# Fitting a minibinder to a haloacid dehalogenase

This site on the haloacid dehalogenase of Vagococcus vulneris mixes hydrophobic side chains with charged ones and exposed backbone. A binder has to cover the greasy parts while compensating any polar group that it cuts off from water. The design here is a 93-residue helical minibinder.

Target sequence: MVKNTVIFDIDGVIINSEFIYRERRETFFKLNGVNITENFQNTLVGSNPEAMMENLFPNDEKKQSDMLTKYIRFIKTYYINYKKIINPDIYHVIDRLKNQYGMRIAIASAGTLQQIIYILQELSLYDSVDYFISGEEVAKTKPAPDIYLELLNRMDCLANDCIVVEDSEYGIKSAKTAGIDCLALQQSDALNINQTEADEIILSLNDIFDWLN

Starting binder: MTLEELTEEVKKLADKLDSAKLRKAVRAMQNPTKLNTLQIIQVLEYMVDIMEELAEESDDEDAEELEEMVEITEEFIEEYEEIYAEEEAAKNN

A model of the two together, with the target as the first chain:
Amino acid sequence: MVKNTVIFDIDGVIINSEFIYRERRETFFKLNGVNITENFQNTLVGSNPEAMMENLFPNDEKKQSDMLTKYIRFIKTYYINYKKIINPDIYHVIDRLKNQYGMRIAIASAGTLQQIIYILQELSLYDSVDYFISGEEVAKTKPAPDIYLELLNRMDCLANDCIVVEDSEYGIKSAKTAGIDCLALQQSDALNINQTEADEIILSLNDIFDWLN
Amino acid sequence: MTLEELTEEVKKLADKLDSAKLRKAVRAMQNPTKLNTLQIIQVLEYMVDIMEELAEESDDEDAEELEEMVEITEEFIEEYEEIYAEEEAAKNN
């Protein structure tokens, strides 16, 4: 089967973001008098802020909502230097995918459209990406397949013509439920991420080319 | 006025006011062919939010200019909302 499109997640794939996001969460909750553990942080990889608040404040919908509003406001103002956490292989890999393999590049991220565009601009990747979709554009977040199914529809692309590069259990389940071949970029053992549902676990983005052959 | 002309006018305001936040939002609209109709609406709404925030912080002259641009941008949002509704209706046929 000849592939014509590669779909990248941002977090854990283009940027090594989980440790910065842990620091951001810890900072927020400290400011709000809430102590969180490393085990709790491990449960959040690939998750969403709403689920986080439900776990922290079970049966207290008002506190969940109030804290979520504060958290969303906080993350909009939290500075991250994305150039320091970029996966540097991404530049060569995208160039080779486009210019040697003639493939289209797409982004599917749980982040907001504004965040996706901002990150791609900061990393000088915006002009290299042909399509992108935000989690806010679909009804159900990963692990539901909605984000990938909608992206396929927008690209007028068959699932069999695409591959997804993901890192998280939720993202891998999302891609596989959408019927798309999925490569999982190996993560730090400290994050304890289950990647076994992926079609292959790759050690670096460069390994995409071994799979395409 | 076209979307390209709107984008250039908002860019001029971003430069005049030295707003990095508005410059970055505008940059997304400088290549709108990458954005679908819904995404265009979302970026325009974000530009409105930034311009409204800037107007609250500005003197009367700059605030009036920003509020005028918000009005124009909101007209584009309405136009694109109609386009989006037509696109969604076509999918049901």

All structures and binding changes below come from computational prediction, not experimental observation. Each round alters the baseline, the best design up to that point.

## Helix 2 and the loop that follows it

Round 1. What does p.Lys24His do in the binder's helix 2?

Result: It outperforms the starting design in silico and becomes the baseline. Lys24 lies against the target's Tyr118, hydrogen-bonds to it and forms a salt bridge with Glu122. His24 keeps the Tyr118 packing, though not that hydrogen bond, and trades the salt bridge for a hydrogen bond to Glu122. It also rests against Gln121, with which it makes a backbone hydrogen bond. A compact ring that can both pack and hydrogen-bond may suit this spot better than a flexible charged chain.

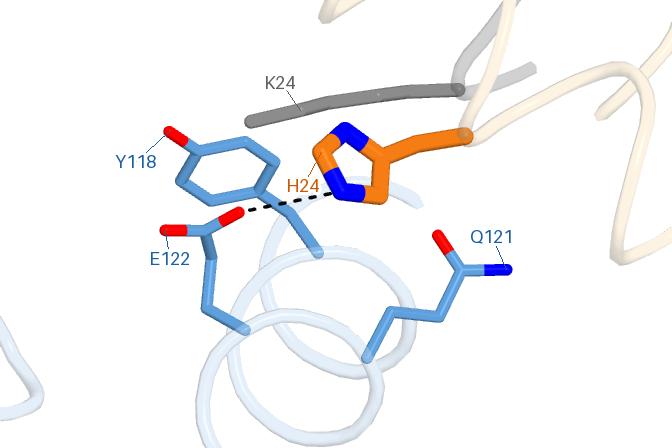
The p.Lys24His replacement is shown with the old side chain in gray, the new one in orange and the target's Tyr118, Gln121 and Glu122 in blue. The close-ups each come from a single predicted structure, whose polar contacts are dashed; the text goes by what most predictions agree on, which may be fewer bonds.

Round 2. How does p.Leu35Tyr/p.Leu38Ile, in the loop and helix 3, compare?

Result: The pair ranks worse, so the baseline stands. Leu35 sits against the target's Phe132. Tyr35 keeps that contact, reaches Ile117 and hydrogen-bonds to Tyr126, while Ile38 settles against Glu137, which Leu38 only grazes. These added contacts do not explain the decline. The larger ring or the beta-branched isoleucine, a poorer helix former than leucine, might introduce strain, but neither is tested alone.

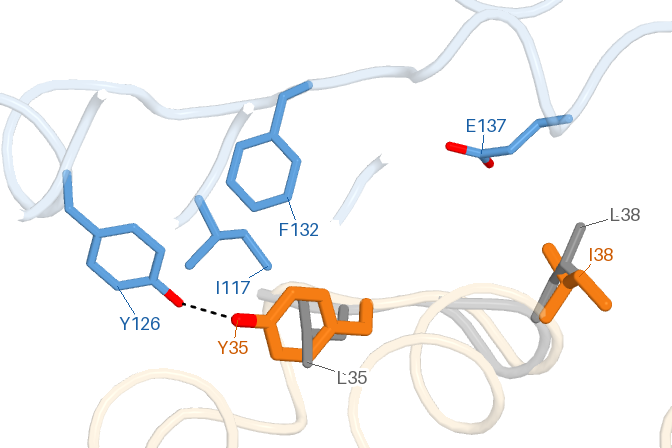
The p.Leu35Tyr/p.Leu38Ile replacements appear with the target's Ile117, Tyr126, Phe132 and Glu137.

## The helical faces near target Leu113 and Ile117

Round 3. What follows from p.Arg27Tyr/p.Gln39Lys, in helices 2 and 3?

Result: The combination is predicted to be severely damaging and is dropped. The model cannot place this variant reliably, so its new contacts are unknown. In the baseline, Arg27 only brushes the target's Gln121 and Asp127. Gln39 does much more, lying against Leu113 and Glu137 and hydrogen-bonding to both Glu137 and the backbone of Phe132. Lysine might pair with Glu137, but it cannot reproduce an amide's geometry. That makes position 39 the likelier cause, without clearing Tyr27.

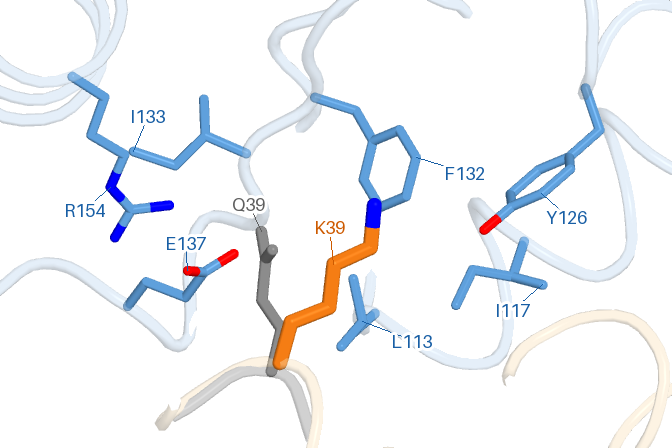
The p.Gln39Lys replacement is laid onto the earlier design's pose, near the target's Leu113, Phe132, Glu137 and Arg154.

Round 4. How does helix 2 respond to p.Ala28Lys?

Result: The variant ranks far worse and is not kept. Ala28 places its methyl group against the target's Ile117, and with lysine no dependable binding arrangement emerges. The helices probably approach too closely here for a long side chain, particularly one that brings a charge to a hydrophobic surface.

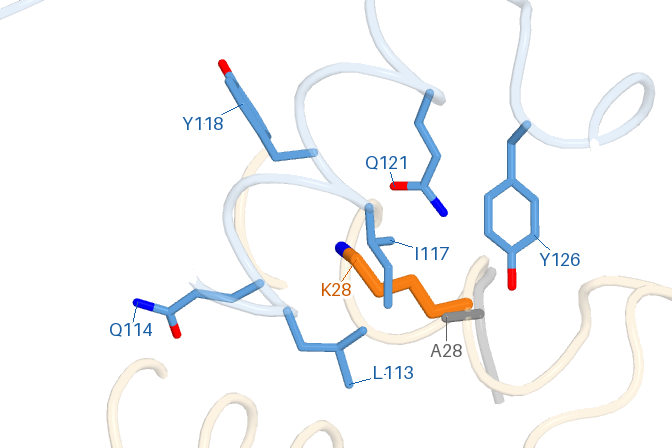
The p.Ala28Lys replacement is laid onto the earlier design's pose, among the target's Gln114, Ile117, Gln121 and Tyr126.

Round 5. What is the effect of p.Gln39Pro in helix 3?

Result: It underperforms by a wide margin in silico, leaving the baseline unchanged. The complex is too uncertain to read. Proline has no side-chain group that could bond to the target's Glu137 or Phe132 backbone, and it can also distort a helix. Either effect could account for the loss.

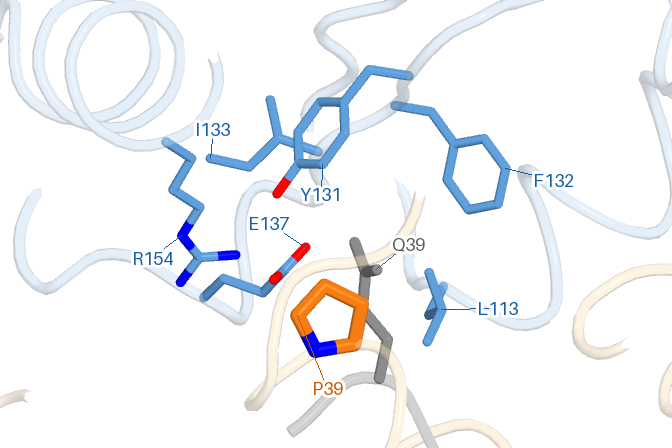
The p.Gln39Pro replacement is shown near the target's Leu113, Phe132, Ile133 and Glu137.

Round 6. Where does p.Leu35Met/p.Gln42Val, in the loop and helix 3, leave the design?

Result: It ranks worse, and neither replacement is retained. Met35 only skims the target's Ile117, Tyr126 and Phe132, whereas leucine has a steady contact with Phe132. Val42 meets Leu113 just as Gln42 does and gains no new partner. Looser packing by the flexible methionine is a plausible cause, though valine's modest helix propensity may contribute.

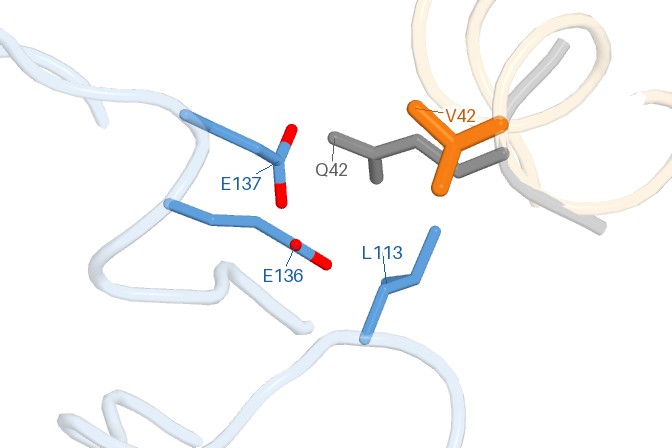
The p.Gln42Val replacement appears beside the target's Leu113, Glu136 and Glu137.

Round 7. How does p.Gln39Glu fare in helix 3?

Result: The model predicts heavy damage, and Gln39 stays. No trustworthy placement is found, even though glutamate has almost the shape of glutamine. It does, however, swap a hydrogen-bond donor for a negative charge beside the target's Glu137. This suggests that filling the space is not enough and that the amide's chemistry matters.

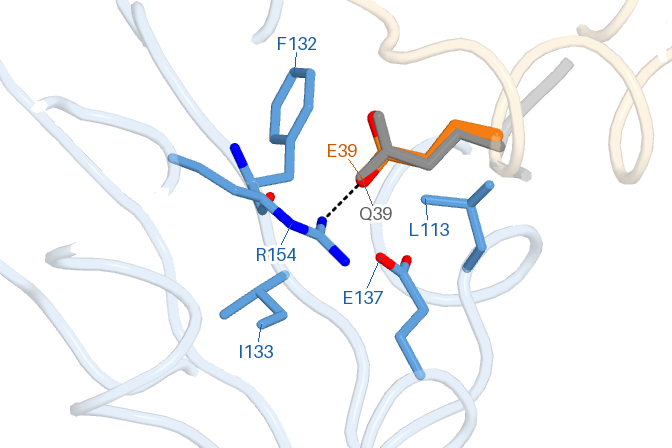
The p.Gln39Glu replacement is shown with the target's Leu113, Phe132, Glu137 and Arg154.

## Around target Glu122 and Arg154

Round 8. What comes of p.Ala20Lys/p.Asn36Thr, in helix 2 and the loop?

Result: The pair is predicted to be advantageous and joins His24 in the baseline. Ala20 has no lasting contact with the target, but Lys20 reaches Glu122 and forms a salt bridge, restoring the charge pairing given up in round 1. Asn36 makes only glancing contact with Glu137 and Arg154, while Thr36 rests against Arg154. Both changes are plausible contributors, and their shares cannot be separated.

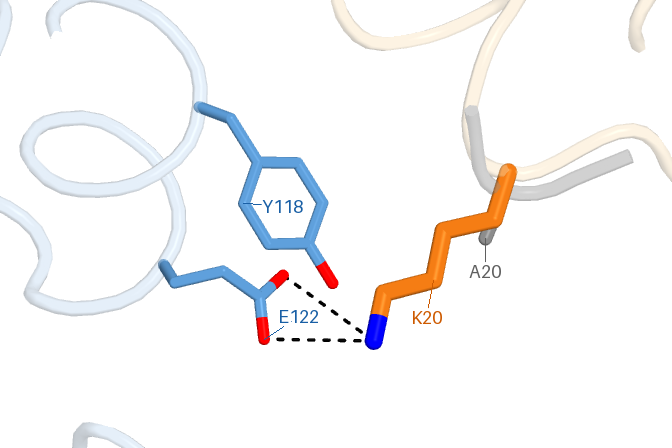
The p.Ala20Lys replacement appears beside the target's Tyr118 and Glu122.

Round 9. What does p.Gln39Glu/p.Gln42Val do to helix 3 in this baseline?

Result: It underperforms in silico and is set aside. This time the modelled complex can be read. Glu39 still lies against the target's Leu113 and Glu137 and gains a salt bridge with Arg154. However, it loses the hydrogen bonds to Glu137 and the Phe132 backbone, and its charge sits close to that of Glu137. The salt bridge apparently fails to compensate. Val42 again simply keeps the Leu113 contact. The decline is milder than in round 7, but the baseline also differs, so valine cannot be credited with softening it.

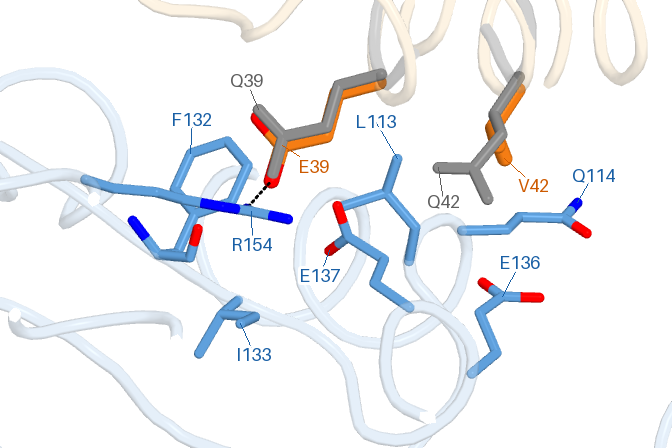
The p.Gln39Glu/p.Gln42Val replacements are shown near the target's Leu113, Phe132, Glu137 and Arg154.

Round 10. How does p.His24Phe/p.Leu35Tyr, in helix 2 and the loop, rank?

Result: It ranks far below the baseline and is discarded. The model gives no clear position for the binder. Phenylalanine keeps a ring at position 24 but lacks the nitrogens that let histidine hydrogen-bond to the target's Glu122. Tyr35 puts a bulkier group where leucine meets Phe132, as it does in the unfavorable pair of round 2. Either or both could be responsible.

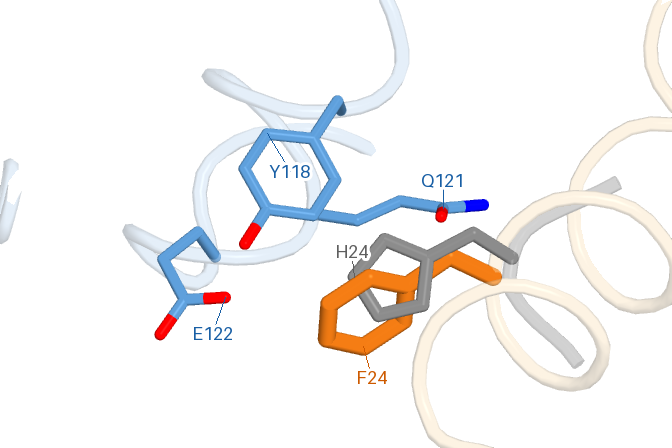
The p.His24Phe replacement appears with the target's Tyr118, Gln121 and Glu122.

Round 11. What happens with p.Ala28Glu/p.Thr36Ala, also in helix 2 and the loop?

Result: A large loss is predicted, so the baseline holds. Without a reliable complex, only the old contacts offer clues. Alanine shortens the side chain that meets the target's Arg154, and glutamate brings bulk and charge toward Ile117. Together with round 4, this hints that position 28 needs to stay small and nonpolar, although Ala36 may share the blame.

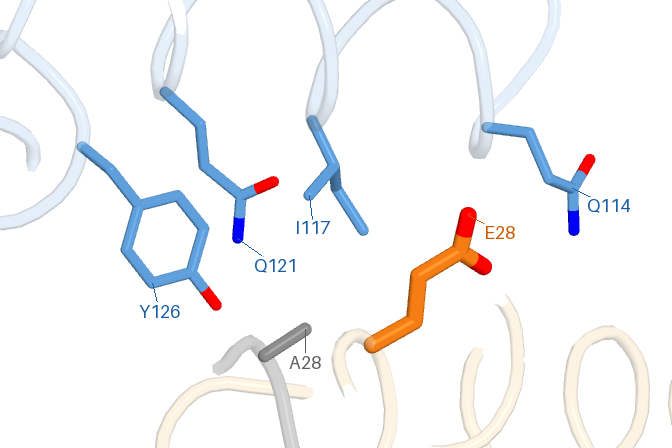
The p.Ala28Glu replacement is shown among the target's Gln114, Ile117, Gln121 and Tyr126.

## The loop and helix 3 near target Phe132

Round 12. What is the effect of p.Lys34Arg/p.Gln42Leu, in the loop and helix 3?

Result: The variant strongly outperforms the baseline in silico and takes its place. Like Lys34, Arg34 lies against the target's Tyr126 and hydrogen-bonds to the backbone of Tyr126 and Val129, though it gives up a contact with Phe132. Its broad guanidinium group may bridge those backbone carbonyls more comfortably. Leu42 keeps the Leu113 contact and extends to Glu136, and the binder's unchanged Leu38 now rests against Glu137. Leucine reaches farther than valine and favors a helix, which may help seat helix 3. Neither replacement is isolated, so the gain belongs to the pair.

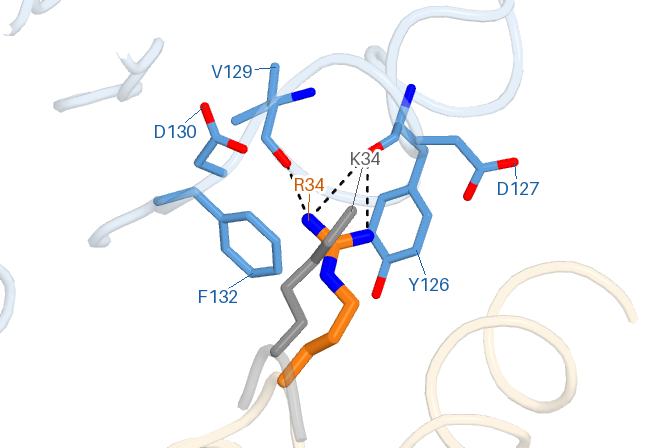
The p.Lys34Arg replacement appears with the target's Tyr126, Asp127, Val129 and Phe132.

Round 13. How do the loop and helix 3 take p.Arg34Tyr/p.Gln39His?

Result: The pair ranks much worse and is not carried forward. Its binding arrangement is unresolved. Tyrosine's lone hydroxyl is probably a poor substitute for the donors that arginine offers the target's Tyr126 and Val129 backbone. Histidine can donate a hydrogen bond, but its rigid ring may not satisfy both Glu137 and the Phe132 backbone as glutamine does.

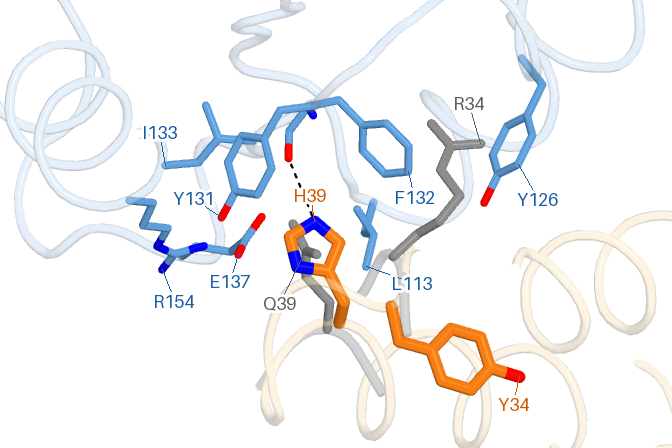
The p.Arg34Tyr/p.Gln39His replacements are shown near the target's Tyr126, Phe132, Glu137 and Arg154.

Round 14. What does p.Leu35Ala/p.Gln39Glu do in the same region?

Result: It is predicted to be highly damaging, and the baseline remains. The model does not settle on a credible complex. Alanine is probably too short to cover the target's Phe132, and glutamate again brings a like charge toward Glu137. Because Glu39 alone causes a large drop in round 7, this round says little about Ala35 itself.

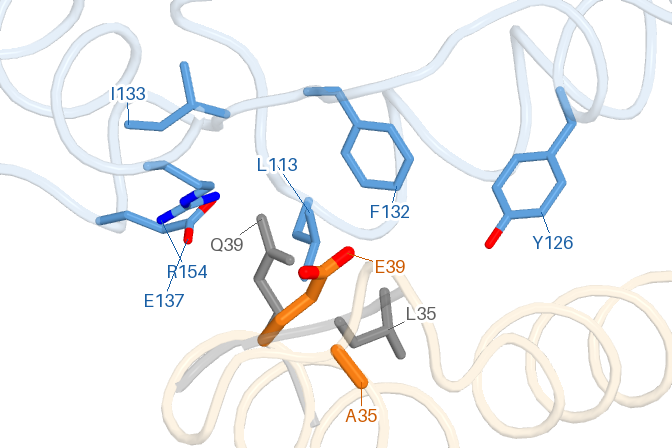
The p.Leu35Ala/p.Gln39Glu replacements appear with the target's Leu113, Tyr126, Phe132 and Glu137.

Round 15. How does p.Leu35Phe/p.Gln39Lys compare at those positions?

Result: The variant underperforms sharply in silico and is dropped. Its placement is also uncertain. Phenylalanine could in principle stack with the target's Phe132, but may fit less well than leucine. Lysine again removes the amide at position 39, and its charge, though complementary to Glu137, could be repelled by nearby Arg154. The two effects cannot be told apart.

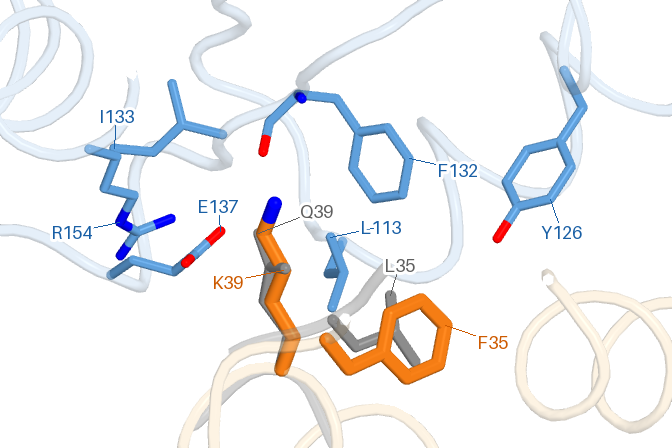
The p.Leu35Phe/p.Gln39Lys replacements are laid onto the earlier design's pose, near the target's Tyr126, Phe132, Glu137 and Arg154.

## The whole interface

The best design is the baseline from round 12, carrying p.Ala20Lys/p.Lys24His/p.Lys34Arg/p.Asn36Thr/p.Gln42Leu. It ranks far better than the starting binder, and its interface is predicted with confidence.

Final binder: MTLEELTEEVKKLADKLDSKKLRHAVRAMQNPTRLTTLQIILVLEYMVDIMEELAEESDDEDAEELEEMVEITEEFIEEYEEIYAEEEAAKNN

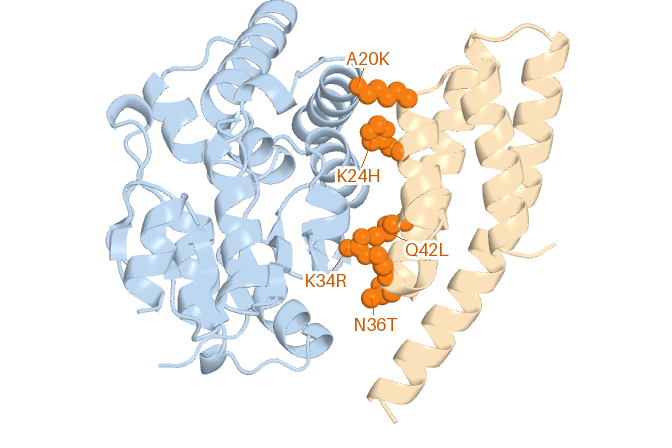
The final complex shows the target in pale blue and the binder in pale orange, with side chains that differ from the start as orange spheres.

On the binder's helix 2, the predictions favor a positive charge at position 20 to pair with the target's Glu122, and histidine at 24 to combine packing against Tyr118 and Gln121 with hydrogen bonding. Position 28 appears to need a small nonpolar side chain against Ile117. The unchanged Lys21 and Arg27 add a hydrogen bond to the target's Lys76 backbone and a salt bridge with Asp127, respectively.

In the loop, the preferred design has arginine at 34 to donate hydrogen bonds to the target's backbone, leucine at 35 against Phe132 and threonine at 36 against Arg154. On helix 3, Leu38, Leu42 and Tyr46 cover the target's Glu137, Leu113 and Gln114. Several of these preferences rest on paired replacements and are tentative. The best supported is glutamine at 39, whose neutral amide bonds to both Glu137 and the Phe132 backbone, since every variant that replaces it ranks worse.

The predictions argue against a charge, proline or histidine at 39 and against long charged side chains at 28. Less firmly, they discourage exchanging Leu35, or trading the hydrogen-bond donors at 24 and 34 for bulky aromatic rings.